The starting design is a 117-residue nanobody directed at the cell division protein DivIVA from Sinobaca. It lies along a helical face of the target, touching it with all three CDR loops and part of the framework. Every structure and binding effect described here is computed, and none is measured.

Target sequence: MFSYYFTLEEANKTLEGLTEEMAGLQELQLEYRELLASRLRFKQESFISAAAKEEELFVLEAGIDFLEFQSRMLIKQLEKQSIFVKSIDQGLVDFPARMDGAPVLLCWKQGETEIAHYHGVFETYRKRKKVNYIDD

Starting nanobody: QVQLQESGGGLVQPGGSLRLSCAASGSSFSNLIVGWYRQAPGKQRELVAAINGDGLPDYADSVKGRFTISRDNAKNTVYLQMNSLKPEDTAVYYCTAYYRPGNPIYWGQGTQVTVSS

The two are predicted to dock like this:
């Protein structure tokens, strides 16, 4: 199912870097939302000439495009390491692991100093359970 | 400050190929995110390809499999290889660039690509 499975120790070693990367994703998302709001307000302005409006709108659209691209690339780079961002807003990340030979997802929420929970591959964060044991 | 200079546009037959270049001058190139936009007559500008500092690319669906974006950090240059060109690819192509949120977006003056019999 997954290309790589973590031990609990391996996943915990990623958390310092992952905390910084999640903060970066959240900053991009904030700027993205601000640009979307700016674009909406700008489209409603009636006092700007059509030519000036087109040029300024292009600058806003390009900013939005680049923020989307940058976010996608950061998420793709994590996915290459088998680290799956489930929610930027809530700071949720999943790691594939095995429990008694069966695949599970270790789940981390930003702010937790260590990974302490897991859920089934077809379950969500809300169904997470306390980790007692993960295969090596 | 970044200045961008496009080159490589021209007239080509349908099915042909062109290679666009975007030379960047000024600040650190290796951190620059570069995109190619195009604008056909009477249409809005559209992003057709982008590449980040690590060389990871993305493409619009309309050009996937036909266009390839790449970068050469030693030459501070981004390339757009355009193969299997179609009349609907006719447009002015603009190189654009971006470092991070809050920074200005830079762009060049554009280079014309015309695909016609």
């Amino acid at each position: 199912m997954f290309s790589y499975y973590f031990t609990l120790e391996e996943a915990n070693k990623t958390l310092e870097g992952l905390t910084e990367e999640m903060a970066g994703l959240q900053e991009l998302q904030l700027e993205y939302r601000e640009l979307l709001a700016s674009r909406l307000r700008f489209k409603q302005e009636s006092f700007i000439s059509a030519a000036a409006k087109e040029e300024e709108l292009f600058v806003l659209e390009a900013g939005i495009d680049f923020l989307e691209f940058q976010s996608r690339m950061l998420i793709k780079q994590l996915e290459k390491q088998s680290i799956f961002v489930k929610s930027i807003d809530q700071g949720l990340v999943d790691f594939p692991a095995r429990m008694d030979g069966a695949p599970v997802l270790l789940c981390w929420k930003q702010g937790e100093t260590e990974i302490a929970h897991y859920h089934g591959v077809f379950e969500t964060y809300r169904k997470r359970k306390k980790v007692n044991y993960i295969d090596d | 400050q970044v200045q961008l200079q496009e080159s490589g546009g021209g007239l080509v037959q349908p099915g042909g190929s062109l290679r666009l270049s975007c030379a960047a001058s000024g600040s650190s190139f290796s951190n620059l995110i570069v995109g190619w936009y195009r604008q056909a007559p009477g249409k809005q500008r559209e992003l057709v390809a982008a590449i980040n500092g690590d060389g990871l690319p993305d493409y619009a669906d309309s050009v996937k499999g036909r266009f390839t974006i790449s970068r050469d950090n030693a030459k501070n240059t981004v390339y757009l290889q355009m193969n299997s060109l179609k009349p609907e690819d006719t447009a002015v192509y603009y190189c654009t660039a971006y470092y991070r949120p809050g920074n200005p977006i830079y762009w060049g003056q554009g280079t014309q690509v015309t695909v016609s019999s």

Residues are numbered sequentially along each chain, not by an antibody scheme. The nanobody's framework residues Y37, R45 and W107 gather around target F58, and Y37 also hydrogen-bonds to target D65. From CDR3, T96, Y98 and I105 meet target F66, while P101 reaches target L28, E31 and L67. I33 in CDR1 and A50, N52 and D58 in CDR2 surround target F69, with D58 also forming a salt bridge to target R72. Each mutant is compared with the parent sequence, the best design up to that point.

The first mutant, A50G, removes a CDR2 methyl group that rests on target F69. For binding to the target, the edit is predicted to be very harmful. The complex no longer has a reliable modelled arrangement, so new contacts cannot be assigned. Glycine probably leaves a gap beside the aromatic ring and may also loosen the backbone.

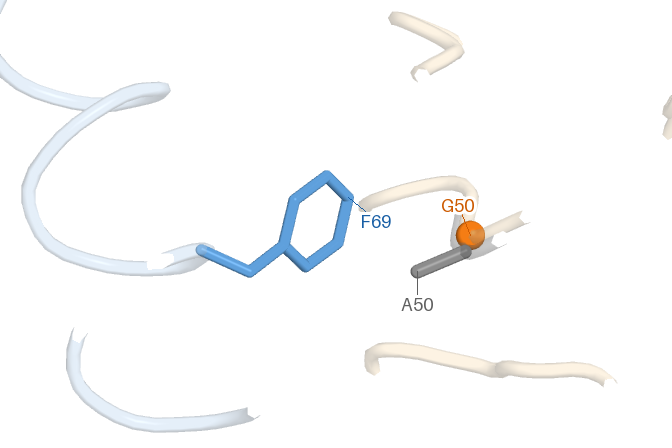
A50G beside target F69, with the old side chain in gray, the new one in orange and target residues in blue. Each close-up shows one of several predicted models, with close polar atoms joined by dashes; the discussion ignores those that don't recur across predictions.

D54S/I105H changes a CDR2 aspartate that grazes target Q77 and a CDR3 isoleucine that lies against target A62 and F66. For this pair, predicted binding is much lower. Again the nanobody cannot be placed with confidence. A polar imidazole may suit that nonpolar patch poorly, although the two edits cannot be separated.

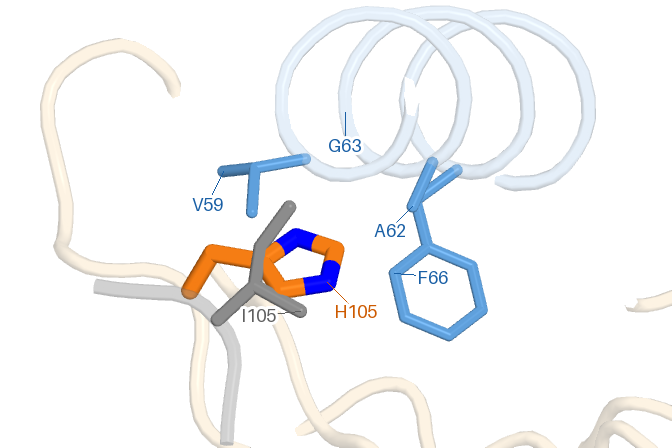
I105H with target V59, A62, G63 and F66.

L56N/Y98F alters the CDR2 leucine touching target M73 and Q77, together with the CDR3 tyrosine touching target F66 and L67. If both edits are applied, binding is expected to stay flat. N56 retains only M73, F98 keeps both of the tyrosine's partners, and the nanobody's N52 gains a hydrogen bond to target Q70. The ring at 98 seems to matter more than its hydroxyl, unless the edits offset each other.

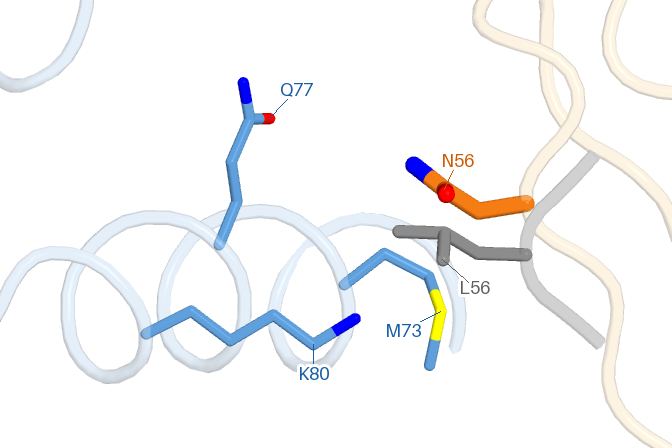
L56N with target M73, Q77 and K80.

I105V shortens by one carbon the side chain that meets target A62 and F66. Judged against the parent sequence, this mutant's modelled hold on the target is firmer. Valine keeps A62 and gives up F66, while the nanobody's N52 forms a hydrogen bond to target Q70. A smaller branched group may let the surfaces settle together more comfortably. The hydrogen bond alone is an unlikely explanation, since it also appears in the previous mutant. I105V is carried forward.

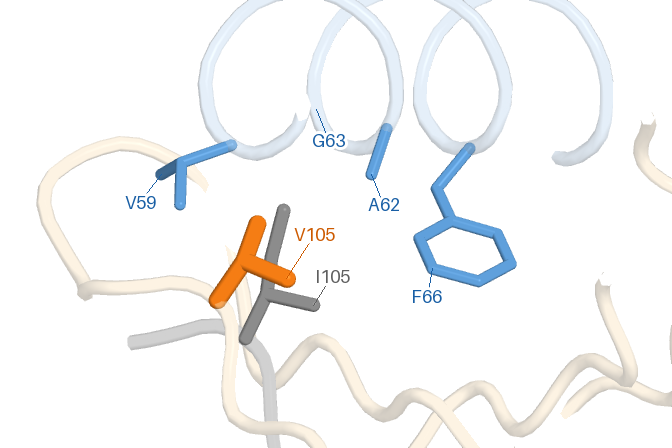
I105V with target V59, A62, G63 and F66.

A50P/D58Y replaces two CDR2 residues: the alanine on target F69, and the aspartate that contacts target F69 and M73 and pairs with R72. In terms of predicted binding, the mutant is on par with the parent sequence. P50 touches both F66 and F69, whereas Y58 keeps only F69, and the nanobody's Y98 gains a hydrogen bond to target E31. These gains may balance the lost salt bridge. Neither edit is kept.

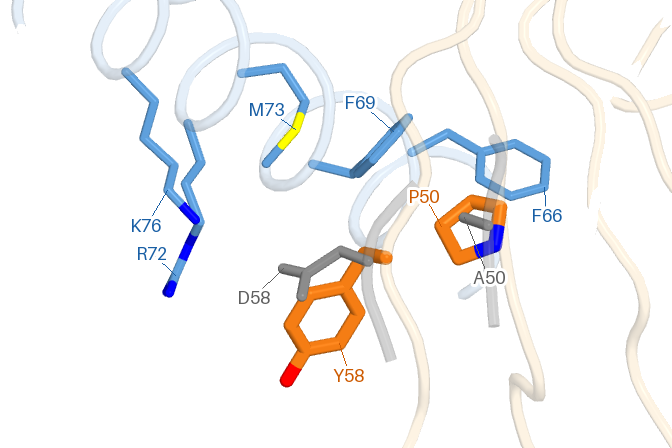
A50P/D58Y with target F66, F69, R72, M73 and K76.

G102L adds a side chain to a CDR3 glycine that only brushes target E31. For binding to the target, the edit is computed to be beneficial. The leucine makes no persistent contact with the target, so the contacts do not explain the gain; an effect on loop shape is one possibility. G102L joins I105V in the parent sequence.

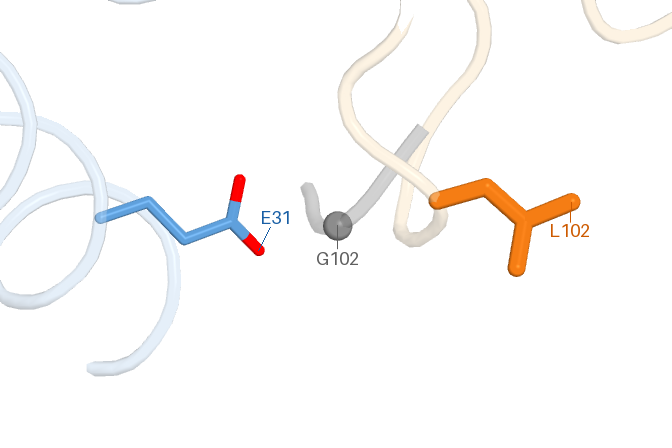
G102L near target E31.

L102G/P104E restores that glycine and replaces a nearby proline with glutamate. Neither outgoing residue has a stable partner on the target. For the double edit, predicted binding is higher. The new residues also lack lasting contacts, but elsewhere the nanobody's L47 gains contact with target D65, its D58 forms a salt bridge to target K76, and its N103 meets target L35. Removing the proline ring may let CDR3 sit differently, though P104E is never tested alone on this parent. The parent sequence now differs from the start by P104E/I105V.

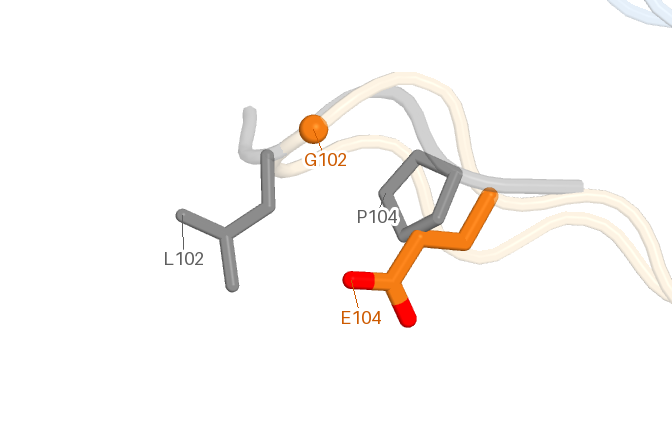
L102G/P104E, with no target residue near enough to be drawn.

I33M puts a flexible, unbranched side chain in place of the CDR1 isoleucine that touches target F66, F69 and Q70. If this edit is applied, binding is expected to stay level. Methionine reaches the same three residues, although the nanobody's Y37, L47 and T96 lose contact with F66. A nonpolar group of similar size appears to serve about equally well, and isoleucine stays.

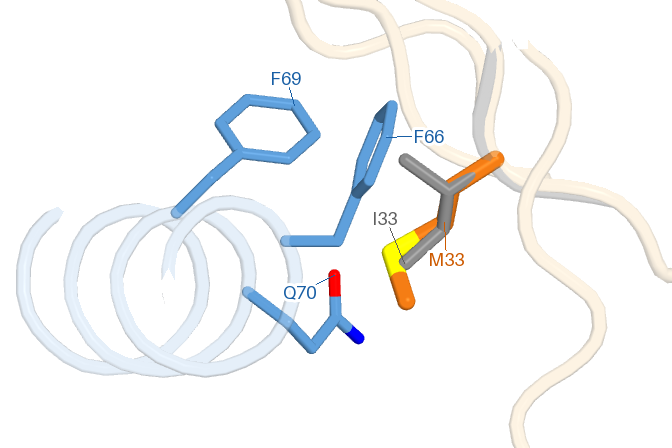
I33M with target F66, F69 and Q70.

P57T changes a CDR2 proline in glancing contact with target F69 and M73. Against the parent sequence, the mutant's predicted hold is neither firmer nor looser. Threonine skims the same residues and target K76, which suggests a peripheral position where side-chain identity counts for little.

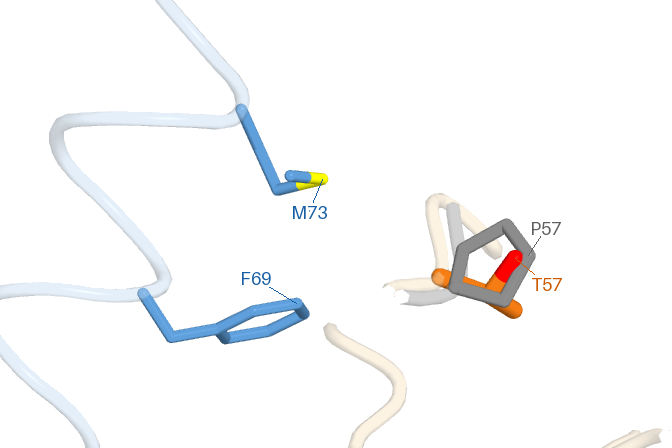
P57T near target F69 and M73.

I33R introduces a positive charge where isoleucine meets target F66, F69 and Q70. The edit makes the nanobody inferior to the parent sequence in modelled binding. Arginine still touches all three, but the nanobody's Y37 and L47 lose F66, and its N52 loses the hydrogen bond to Q70. Methionine gives up those same F66 contacts without a penalty, so the likelier cost is a long, charged group crowded against two phenylalanines, along with the missing hydrogen bond.

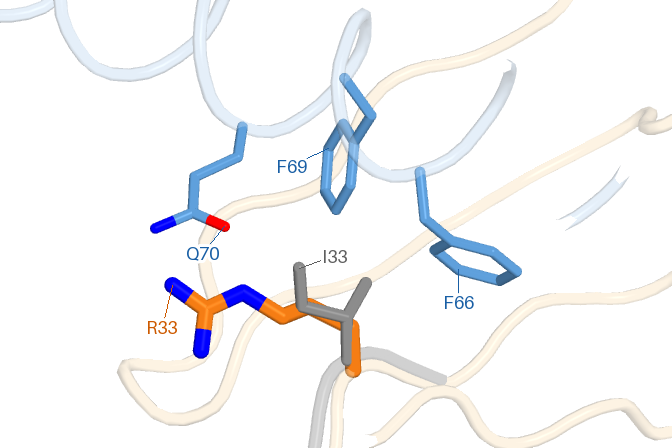
I33R with target F66, F69 and Q70.

Y98R exchanges the CDR3 ring, now lying on target G63, F66 and L67, for arginine. For binding to the target, this is predicted to be severely harmful. R98 keeps F66 and L67 and even adds a salt bridge to target E31 and a hydrogen bond to target Q70. However, it leaves G63, the nanobody's Y37 and L47 lose F66, and L47 also loses target D65. Polar bonds, which must compete with water, apparently cannot replace a flat ring covering the space beside a glycine.

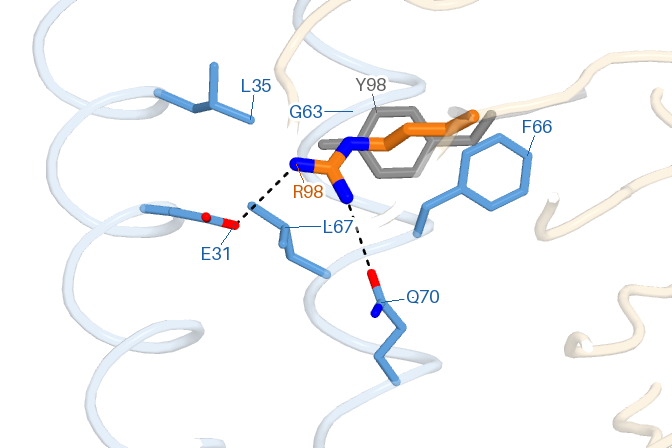
Y98R with target E31, L35, G63, F66, L67 and Q70.

S28T adds a methyl group to a CDR1 serine that has no regular contact with the target. For this edit, computed binding is steady. Threonine is equally uninvolved, as is plausible for a conservative change outside the interface.

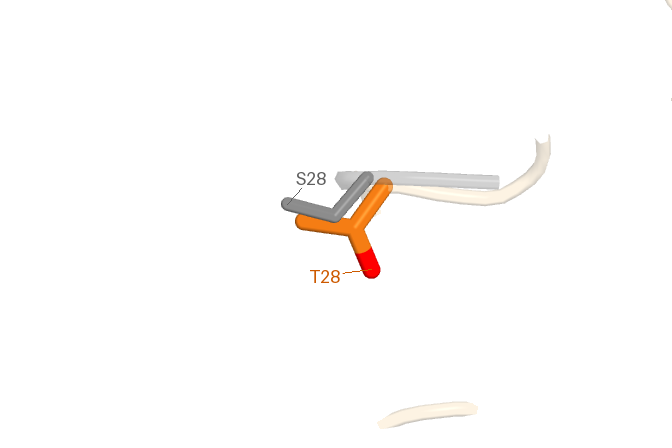
S28T, with no target residue close enough to be shown.

Y98S substitutes a small polar side chain for the tyrosine on target G63, F66 and L67. If it is applied, binding is expected to fall sharply. Serine touches only F66, and the nanobody shifts on the target: its Y37 and L47 lose F66, and its D58 loses the salt bridge to target K76. The ring thus seems to help position the whole binder as well as cover nonpolar surface.

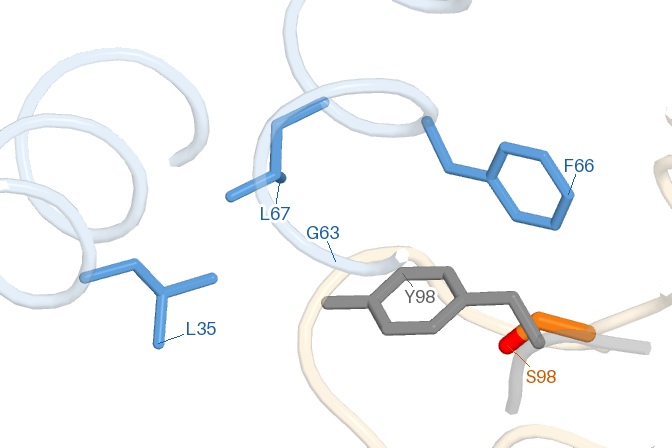
Y98S with target L35, G63, F66 and L67.

D54K/P57T reverses the charge of a CDR2 residue that now has no consistent target partner, and again replaces the proline skimming target F69 and M73. Judged against the parent sequence, the modelled hold is about the same. K54 finds no partner, while the backbone of T57 hydrogen-bonds to target K76. The nanobody's L47, N52 and D58 gain contacts with target F69, M73 and R72 respectively, as its I33 and N52 lose F69 and its Y37 loses F66. The contacts appear to be redistributed with no net advantage.

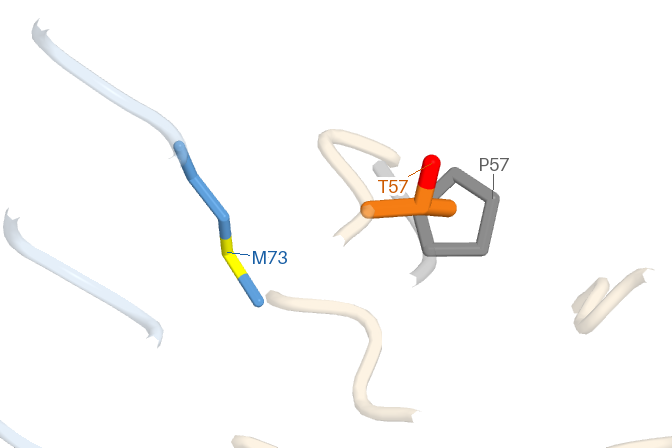
P57T near target M73.

L32F/I33M pairs an edit at a CDR1 leucine that stays clear of the target with another at the isoleucine on target F66, F69 and Q70. Together they leave the nanobody on par with the parent sequence in predicted binding. F32 makes no lasting contact, M33 keeps all three partners, and the nanobody's Y37 and L47 lose F66. The resemblance to I33M alone suggests that the added ring contributes little.

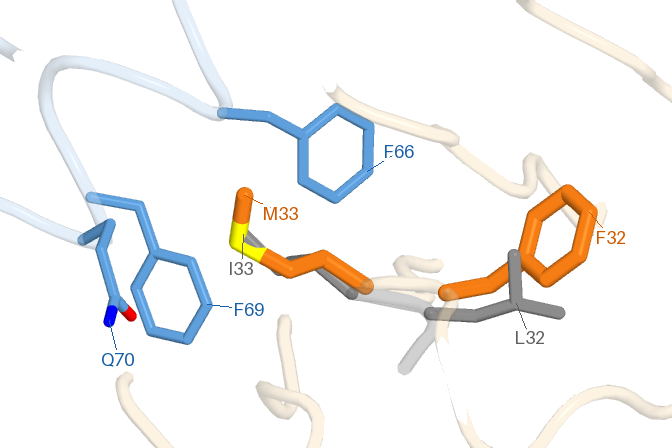
L32F/I33M with target F66, F69 and Q70.

V34I enlarges a CDR1 valine that only grazes target F66. For binding to the target, the edit is computed to be inconsequential. Isoleucine makes the same faint contact, probably because this side chain points mainly into the nanobody's own core.

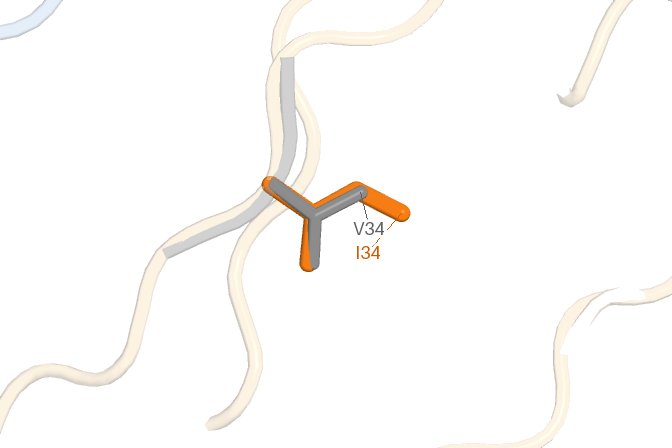
V34I, with no target residue within drawing range.

Y98W/N103T changes two CDR3 residues, the tyrosine on target G63, F66 and L67 and the asparagine on target L35. For this pair, predicted binding is far lower. W98 keeps F66 and L67 but leaves G63, and T103 loses L35. The nanobody's P101 gains target E31 and L67, while its Y37 and L47 lose F66 and its D58 no longer pairs with target K76. The indole may be too bulky for the site, but the edit at 103 could account for some or all of the loss.

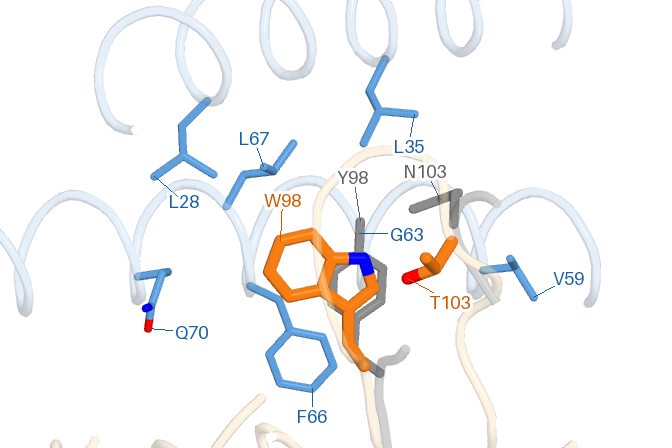
Y98W/N103T with target L28, L35, V59, G63, F66, L67 and Q70.

The best design overall is P104E/I105V. It has a confidently modelled interface and is predicted to bind far better than the starting nanobody.

Final nanobody: QVQLQESGGGLVQPGGSLRLSCAASGSSFSNLIVGWYRQAPGKQRELVAAINGDGLPDYADSVKGRFTISRDNAKNTVYLQMNSLKPEDTAVYYCTAYYRPGNEVYWGQGTQVTVSS

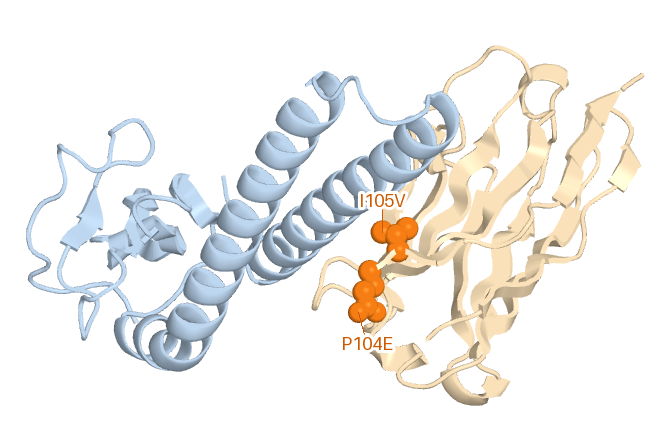
The whole final complex, with the target in pale blue, the nanobody in pale orange and the side chains that differ from the start as orange spheres.

The predictions favor a binder that fits closely around target F58, F66 and F69. In the final model, the nanobody's Y37, R45, T96 and W107 cover F58, and its I33, Y37, L47, A50, T96 and Y98 surround F66. Polar links accompany this packing: nanobody Y37 to target D65, N52 to Q70, D58 to R72 and K76, and R100 to E31. None of these links is tested in isolation.

On the nanobody, the preferred side chains are a single aromatic ring at 98, a medium nonpolar group at 33, a small nonpolar group at 50 and a compact valine at 105. Glutamate at 104, alongside glycine at 102, is also favored despite making no lasting target contact. Positions 28, 32, 34 and 57 tolerate the edits tried without a predicted gain. The models argue against glycine at 50, arginine at 33, and arginine or serine at 98, and more tentatively against tryptophan at 98 and histidine at 105, each seen only with a second edit. Above all, they disfavor trading close nonpolar packing near target F66 and F69 for extra polar bonds.